# Tuning a Small Helical Binder, One Swap at a Time

The target is a DUF1048 domain-containing protein from unclassified Bacillota.

Target sequence: MVEELMNRYWDMAMESGPDLEGFVKRAAAGEFGPVSRADITAFLREVEAITIANIETKASEGGVFARMKDEVIQETRAQINELIEKYGEM

Starting binder sequence: PSNAEELREYVEELAREKREENPGLTKQQYVMLKVLMRINASIAVRVVREEGLEDDEDIIRLMEDLFDGDPEEIRRLAELVKRAAED

Co-folded model of the target and the binder:
Amino acid sequence: MVEELMNRYWDMAMESGPDLEGFVKRAAAGEFGPVSRADITAFLREVEAITIANIETKASEGGVFARMKDEVIQETRAQINELIEKYGEM
Amino acid sequence: PSNAEELREYVEELAREKREENPGLTKQQYVMLKVLMRINASIAVRVVREEGLEDDEDIIRLMEDLFDGDPEEIRRLAELVKRAAED
């Protein structure tokens, strides 16, 4: 299920933009079939890991992300945790 | 559209312009650019709210720290962030 959610999310993010909360609401509403709260949690943790890895890569290149690396990572974790609290759980 | 939606739409427009300026971006790199710019917009709104920034010059300096853009783009971002922070 997590792989299916990942594929759907990245396709939508390319096509119409990366509205993660909107995507998770649709998943929770059953638009993509039976999706458990544990599936949503695992999906969000994977999005978090990918996003943080990209922040670290961008920071190594300098510029905005080098200056703001820790703040951007902290914001990423906070947004993911908020969504897990709303739609997820173990 | 809400103020937060207007900010997100402008951020999407800026990301599209950066893709057009850099034809070497892969699809995944472009999606991640959009994700990261939206995170920075969220940081901006939160900072304006929590620190009570009202002076346009203070907000403009914050946008300069969070975004790459020409002065007009930075001013537009500052305006949109200020409106989104008022909610």

Every structure and every effect described here was worked out by computer from modelled interfaces; nothing was measured in an experiment.

## 1. Alanine in place of Glu9

If the binder takes on alanine in place of Glu9, its engagement with the target will likely be enhanced. The gain is a plain one, and this mutant becomes the parent. Position 9 lies on the binder's first helix. In the model, Glu9 has no lasting contact with the target, and neither does Ala9. The swap removes a negative charge and most of a side chain, but no contact shows why that should help. The benefit may be indirect, and the model leaves it unexplained.

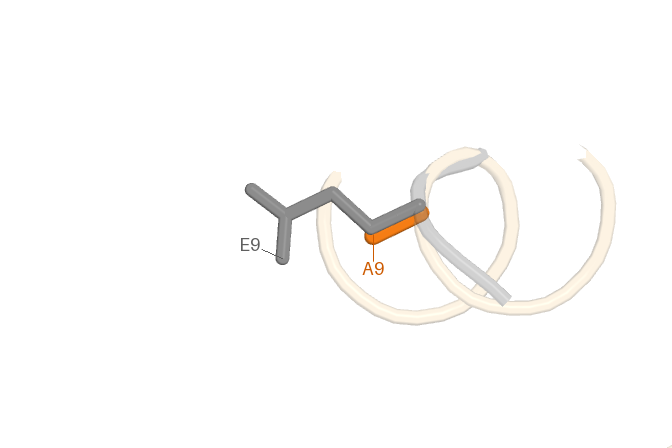
Alanine in place of Glu9 on the binder, with the old side chain in gray and the new one in orange; no target residue lies close enough to be drawn. Only one of the repeated predictions is pictured each time, with dashes for its possible hydrogen bonds; the text follows the consensus of the predictions, so the two can differ.

## 2. Proline in place of Glu12

The mutant with proline in place of Glu12 should bind the target far less tightly than the parent, so the parent stays as it is. Glu12 is also on the binder's first helix, where it only grazes the target's Gly17 and Pro18, two loop residues. With Pro12, the model no longer settles on a reliable arrangement of the two proteins, so there are no new contacts to read. Little is at stake in the contacts of Glu12 itself. The likelier problem is the helix: proline fits poorly inside one, and a disturbed helix could upset the surface around it.

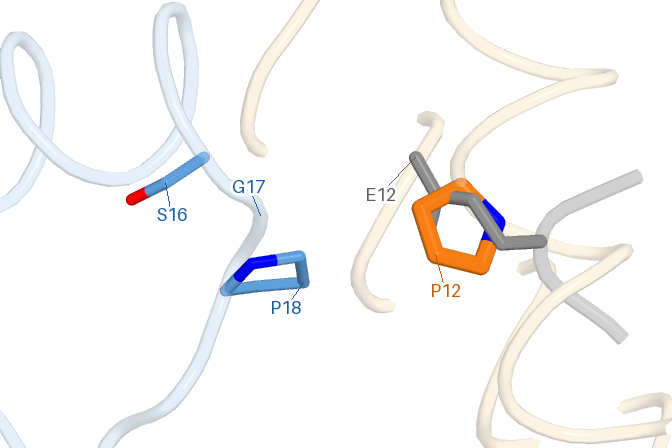
Proline in place of Glu12 on the binder, near the target's Ser16, Gly17 and Pro18.

## 3. Glutamate in place of Lys27, with valine in place of Ile39

Glutamate in place of Lys27, combined with valine in place of Ile39: the pair seems to hurt binding badly. The parent is kept. Both positions are on the binder's second helix. In the parent, Lys27 lies against the target's Met14, while Ile39 rests against the target's Glu75. In the mutant, neither new side chain can be placed with confidence. One swap turns a positive charge into a negative one; the other trims a greasy side chain by one carbon. Either could contribute to the predicted loss, and this mutant cannot say which matters more.

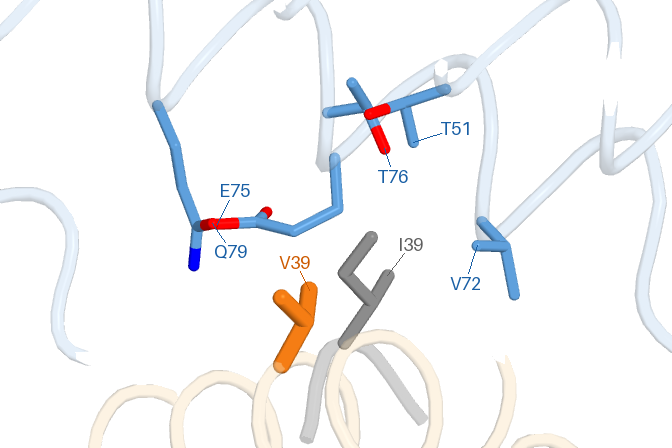
Valine in place of Ile39 on the binder, near the target's Thr51, Val72, Glu75, Thr76 and Gln79.

## 4. Glutamine in place of Met32, with lysine in place of Leu36

Let's talk about glutamine in place of Met32 together with lysine in place of Leu36. The pair is predicted to hurt binding to the target severely, and the parent stands. Both residues are on the binder's second helix. Met32 nestles among the target's Trp10, Ile50, Thr51 and Asn54, and Leu36 meets the target's Ile55 and Phe65. Once both are replaced, the model finds no dependable way to dock the binder. A fair inference is that a polar group and a charged one are poor company for the greasy residues here, though the two effects cannot be separated.

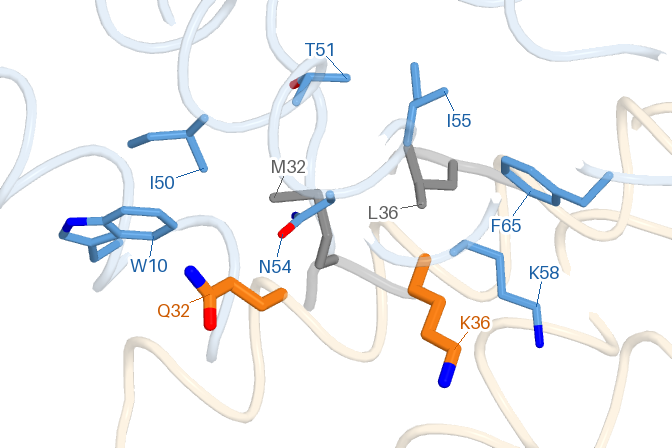
Glutamine in place of Met32 and lysine in place of Leu36 on the binder, near the target's Trp10, Ile50, Thr51, Asn54, Ile55, Lys58 and Phe65.

## 5. Leucine in place of Met32, with isoleucine in place of Leu66

If the binder takes on leucine in place of Met32 and isoleucine in place of Leu66, its engagement with the target will likely be greatly impaired. The parent carries on unchanged. Met32 has the same four target neighbors as before: Trp10, Ile50, Thr51 and Asn54. Leu66, on the binder's third helix, sits against the target's Met68. The mutant's docking is too uncertain to show where either new side chain goes. Both swaps keep the surface greasy, so loss of hydrophobic character cannot be the reason. Side-chain shape may be, but the blame cannot be divided between the two.

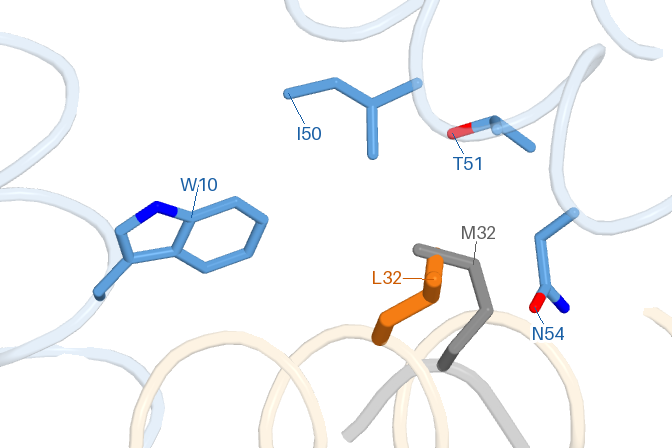
Leucine in place of Met32 on the binder, near the target's Trp10, Ile50, Thr51 and Asn54.

## 6. Lysine in place of Arg38

The mutant with lysine in place of Arg38 should bind the target far less tightly than the parent, which is therefore retained. Arg38 is on the binder's second helix, against the target's loop residue Pro18. For Lys38, the model offers no trustworthy placement. Both side chains are positively charged, so charge alone does not account for the drop. Arginine's larger, flatter end group may simply cover the proline better than lysine's slim one, but without a reliable structure that remains a guess.

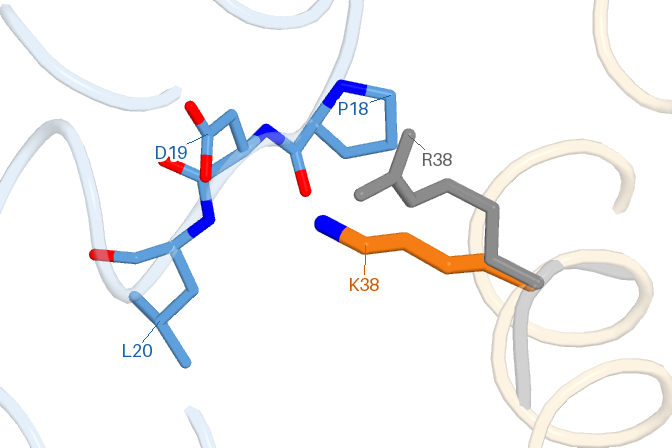
Lysine in place of Arg38 on the binder, laid onto the earlier design's pose, near the target's Pro18, Asp19 and Leu20.

## 7. Phenylalanine in place of Leu36

Phenylalanine in place of Leu36: this swap seems to hurt binding badly, and the parent remains in place. Here the model does give a readable interface. Leu36 touches the target's Ile55 and Phe65; Phe36 keeps both and adds the target's Asn54 and Lys58. Yet contacts vanish elsewhere. The binder's Ser42 gives up its hydrogen bond to the target's Gln79, and the backbone of the binder's Glu64 gives up one to the target's Arg67. The bulkier ring perhaps gains its neighbors at the expense of the surrounding fit. More contact at one position is no guarantee of a better interface.

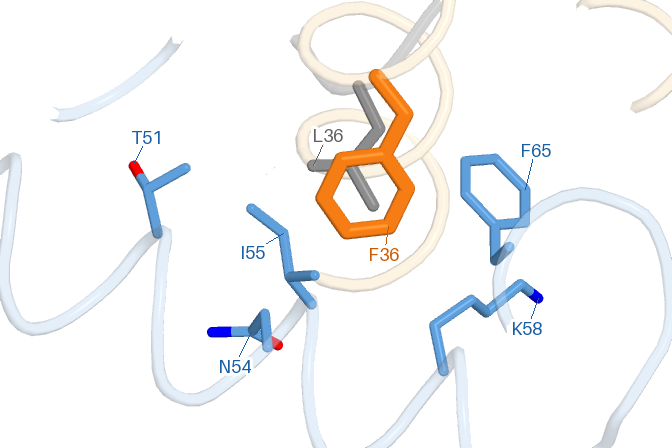
Phenylalanine in place of Leu36 on the binder, near the target's Thr51, Asn54, Ile55, Lys58 and Phe65.

## 8. Tyrosine in place of Lys27

Let's talk about tyrosine in place of Lys27. It is predicted to hurt binding to the target severely, so the parent is not replaced. In the parent, Lys27 lies along the target's Met14. The model cannot say with any assurance where Tyr27 goes. Tyrosine could in principle sit well against a methionine, but it brings a rigid ring and gives up lysine's positive charge. Losing that charge is one plausible reason for the result, and it would apply equally to the glutamate tried here alongside another swap.

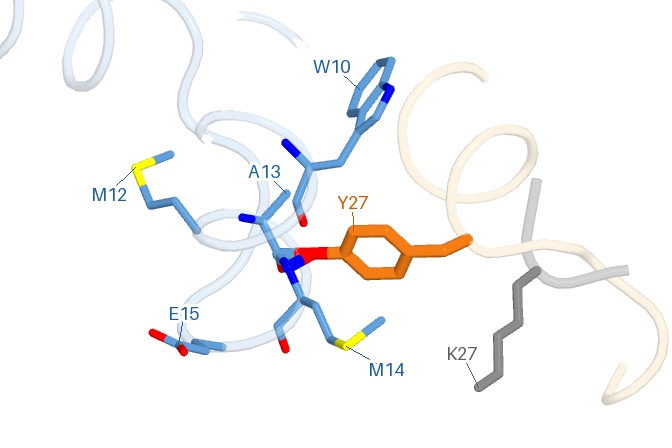
Tyrosine in place of Lys27 on the binder, near the target's Trp10, Met12, Ala13, Met14 and Glu15.

## 9. Glycine in place of Met32

If the binder takes on glycine in place of Met32, its engagement with the target will likely be greatly impaired. The parent holds its place. This swap comes alone, so the predicted loss belongs to position 32. Met32 fills the space between the target's Trp10, Ile50, Thr51 and Asn54, whereas glycine has no side chain to fill it with. The model yields no reliable docking for the mutant. The probable reason is the missing greasy bulk, perhaps made worse by glycine's tendency to loosen a helix.

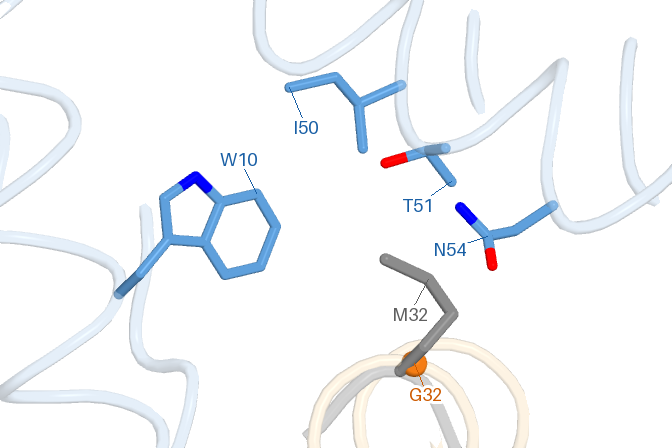
Glycine in place of Met32 on the binder, laid onto the earlier design's pose, near the target's Trp10, Ile50, Thr51 and Asn54.

## 10. Aspartate in place of Glu12

The mutant with aspartate in place of Glu12 should bind the target far more tightly than the parent, and it becomes the new parent. The slight brush between Glu12 and the target's Gly17 and Pro18 disappears, and Asp12 makes no lasting contact of its own. What changes is how the whole binder sits. Its Arg19 now meets the target's Met14, its Lys27 forms a salt bridge with the target's Asp11, and its Gln28 reaches the target's Trp10. In exchange, Ile39 and Ile43 move off the target's Glu75, and Ser42 loses its hydrogen bond to the target's Gln79. The improvement probably comes from this new seating, although why a side chain one carbon shorter should bring it about is not clear.

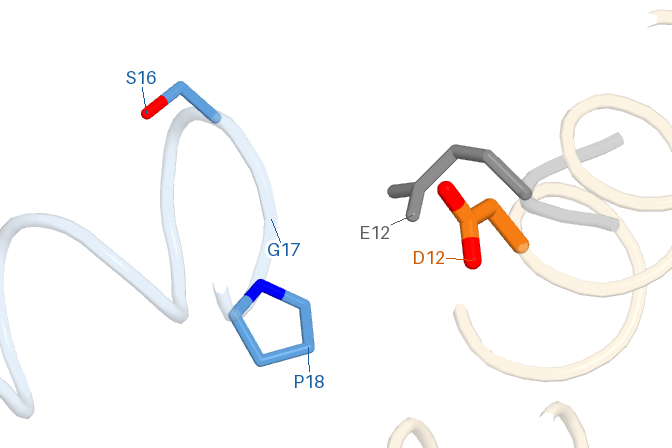
Aspartate in place of Glu12 on the binder, near the target's Ser16, Gly17 and Pro18.

## 11. Valine in place of Arg19

Valine in place of Arg19: this swap seems to hurt binding badly, and the parent is kept. Arg19, on the binder's first helix, rests against the target's Met14. Val19 makes no lasting contact at all. The binder's Lys34 also loses its hydrogen bond to the backbone of that same Met14. Valine is much shorter than arginine, so it probably cannot reach across to the methionine, greasy though both are.

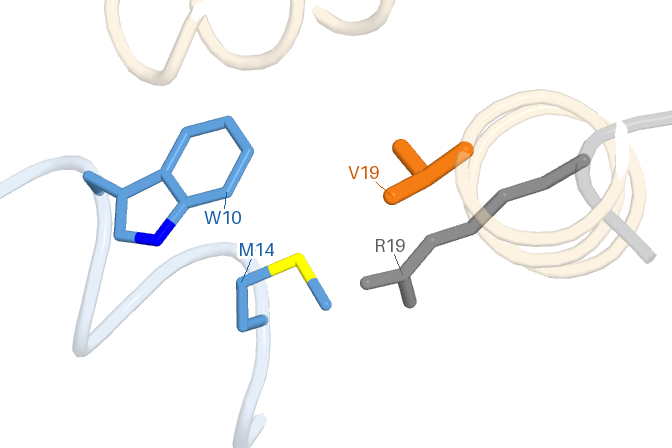
Valine in place of Arg19 on the binder, near the target's Trp10 and Met14.

## 12. Lysine in place of Arg46

Let's talk about lysine in place of Arg46. It isn't expected to change binding to the target noticeably, and the parent stays as it is. Arg46, on the binder's second helix, forms salt bridges with the target's Glu71 and Glu75 and also leans on the target's Met68. Lys46 keeps both salt bridges and gives up only the methionine. The positive charge facing two glutamates appears to be what counts here, and either side chain supplies it.

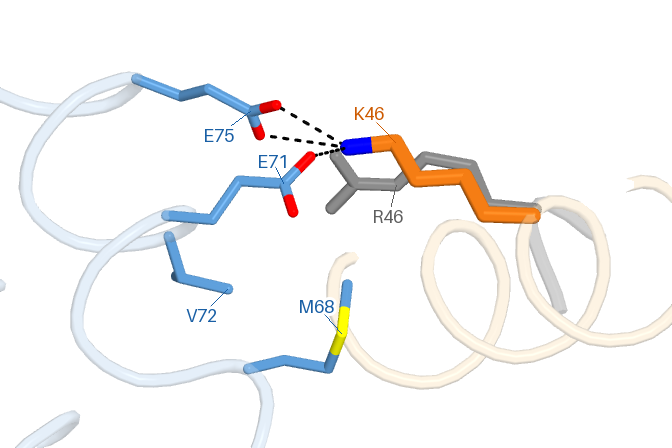
Lysine in place of Arg46 on the binder, near the target's Met68, Glu71, Val72 and Glu75.

## 13. Isoleucine in place of Val31

If the binder takes on isoleucine in place of Val31, its engagement with the target will likely be greatly impaired. The parent is left unaltered. Val31 sits on the binder's second helix, in touch with the target's Trp10, Ala13 and Met14. Isoleucine is just as greasy and only one carbon larger, yet the model cannot dock the mutant reliably. If the fit around Val31 is already snug, that extra carbon may be too much, but no dependable contacts exist to confirm it.

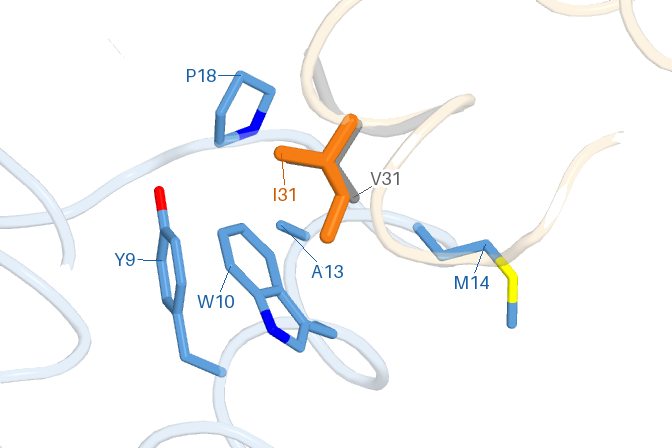
Isoleucine in place of Val31 on the binder, laid onto the earlier design's pose, near the target's Tyr9, Trp10, Ala13, Met14 and Pro18.

## 14. Methionine in place of Leu66

The mutant with methionine in place of Leu66 should bind the target far less tightly than the parent, so the parent goes forward again. In this parent, Leu66 on the third helix presses against the target's Val64 and Phe65. Met66 manages only faint contact with the target's Val64 and Met68. Nearby, the binder's Arg46 loses its salt bridge to the target's Glu71, Leu62 leaves the target's Val64, and Asp65 leaves the target's Gly63. Methionine is greasy too, so the trouble may lie in its longer, more flexible shape.

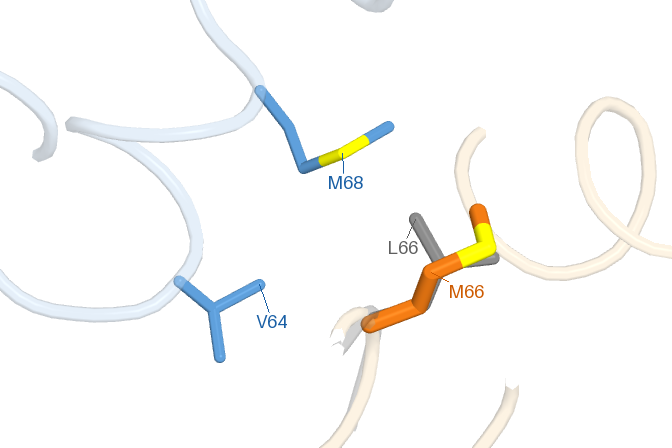
Methionine in place of Leu66 on the binder, with the old binder laid onto the new pose, near the target's Val64 and Met68.

## 15. Valine in place of Gln28, with tryptophan in place of Ile43

Valine in place of Gln28, combined with tryptophan in place of Ile43: the pair seems to hurt binding badly. The parent survives intact. Both positions are on the binder's second helix. Gln28 lies against the target's Trp10 and Ile50, and Ile43 against the target's Phe65, Met68 and Val72. No reliable placement emerges for either replacement. Tryptophan is far larger than isoleucine and may not fit, while valine is shorter than glutamine and may not reach. Either swap, or both, could be responsible.

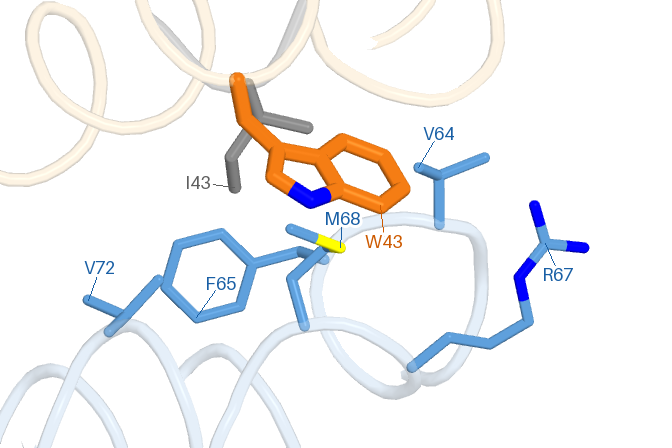
Tryptophan in place of Ile43 on the binder, laid onto the earlier design's pose, near the target's Val64, Phe65, Arg67, Met68 and Val72.

## 16. Serine in place of Asn40, with valine in place of Ala84

Let's talk about serine in place of Asn40 together with valine in place of Ala84. The pair is predicted to help binding to the target, by a plain margin, and this mutant becomes the parent. Asn40, on the second helix, only skims the target's Lys58 and Phe65, and Ser40 does the same. Position 84, on the fourth helix, has no lasting contact with the target before or after. The one recorded change is a loss: the binder's Leu36 no longer touches the target's Phe65. The contacts therefore do not explain the gain, and neither swap can claim it alone.

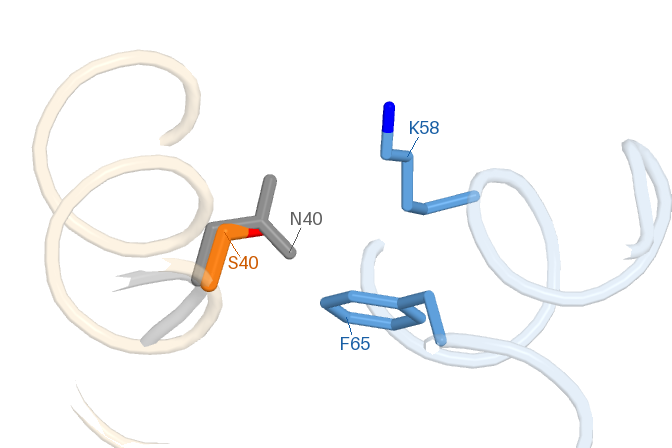
Serine in place of Asn40 on the binder, near the target's Lys58 and Phe65.

## 17. Tyrosine in place of Met32, with valine in place of Ile39

If the binder takes on tyrosine in place of Met32 and valine in place of Ile39, its engagement with the target will likely be greatly impaired. The parent is retained. Tyr32 still meets the target's Trp10, Ile50 and Asn54 but loses Thr51. Val39 keeps the target's Val72 and picks up Glu75, but drops Ile55 and Phe65. The binder also shifts: Val31 trades the target's Met14 for Tyr9, Lys34 loses its hydrogen bond to the backbone of Met14, and Leu36 leaves Asn54. A bulky ring at 32 and a smaller side chain at 39 could each disturb the fit, and their shares cannot be told apart.

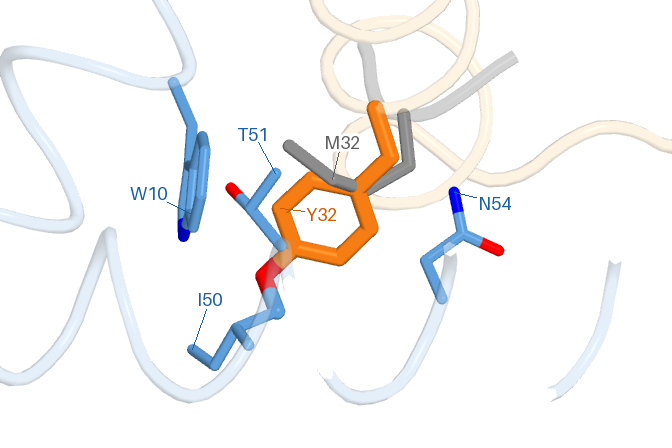
Tyrosine in place of Met32 on the binder, near the target's Trp10, Ile50, Thr51 and Asn54.

## 18. Leucine in place of Lys34, with tyrosine in place of Val47

The mutant with leucine in place of Lys34 and tyrosine in place of Val47 should bind the target about as well as the parent, which stays as it is. Lys34, on the second helix, forms hydrogen bonds to the backbone of the target's Ala13 and Met14. Leu34 cannot do that with its greasy side chain, and lies against the target's Pro18 instead. Val47 has only a passing touch with the target's Val64, which Tyr47 turns into a fuller contact. Meanwhile, the binder's Glu51 loses its salt bridge to the target's Arg67. Gains and losses may roughly cancel, but the pair cannot show how each swap fares alone.

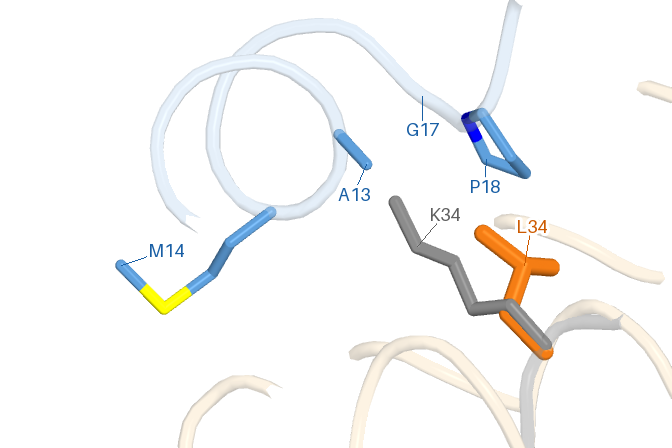
Leucine in place of Lys34 on the binder, near the target's Ala13, Met14, Gly17 and Pro18.

## The design that comes out ahead

The best design overall is the parent left standing at the end. It carries alanine at 9, aspartate at 12, serine at 40 and valine at 84, and it is predicted to bind far more tightly than the starting binder.

Final binder sequence: PSNAEELRAYVDELAREKREENPGLTKQQYVMLKVLMRISASIAVRVVREEGLEDDEDIIRLMEDLFDGDPEEIRRLAELVKRVAED

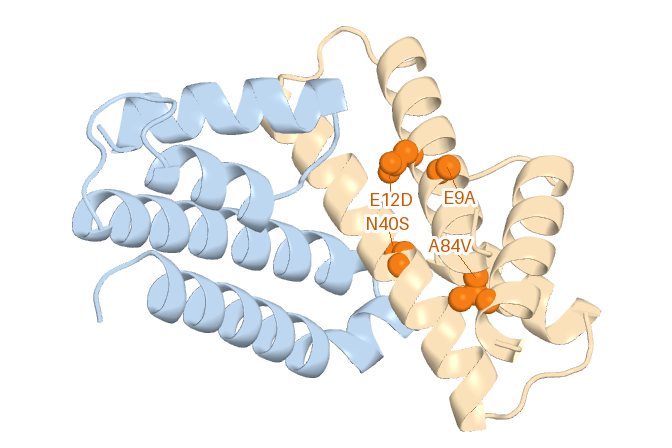
The whole final complex, with the target in pale blue, the binder in pale orange, and the side chains that differ from the start shown as orange spheres.

## What this target wants from a binder

The predictions favor a second helix that lays a closely fitted, mostly greasy face on the target. Met32 is its clearest anchor, among the target's Trp10, Ile50, Thr51 and Asn54. Glycine fails there alone, and glutamine, leucine and tyrosine all fail in company with other swaps. Val31 and Leu36 also look best left alone, since even the greasy replacements isoleucine at 31 and phenylalanine at 36 are predicted to cost a lot. On the third helix, Leu66 seems to need its own shape as well: methionine fails alone, and isoleucine fails in a pair. Ile39, Ile43 and Gln28 make useful contacts, but they were changed only in pairs, so their individual importance is less certain.

Positive side chains suit the edges. Lys27 can face the target's Asp11, and both replacements tried there do badly, though glutamate was never tested alone. Position 46 wants a positive charge opposite the target's Glu71 and Glu75, and takes arginine or lysine. Arg19 and Arg38 are less forgiving: valine at 19 and lysine at 38 are each predicted to be costly. Positions 34 and 47 tolerate leucine and tyrosine when the two are changed together.

The gains come from positions with little or no direct contact: alanine at 9, aspartate at 12, and the joint change at 40 and 84. The predictions therefore favor keeping the central contacts and exploring around them. They advise against proline at position 12, polar or charged groups in the greasy center, and the assumption that a bigger side chain, or a similar one, will fit.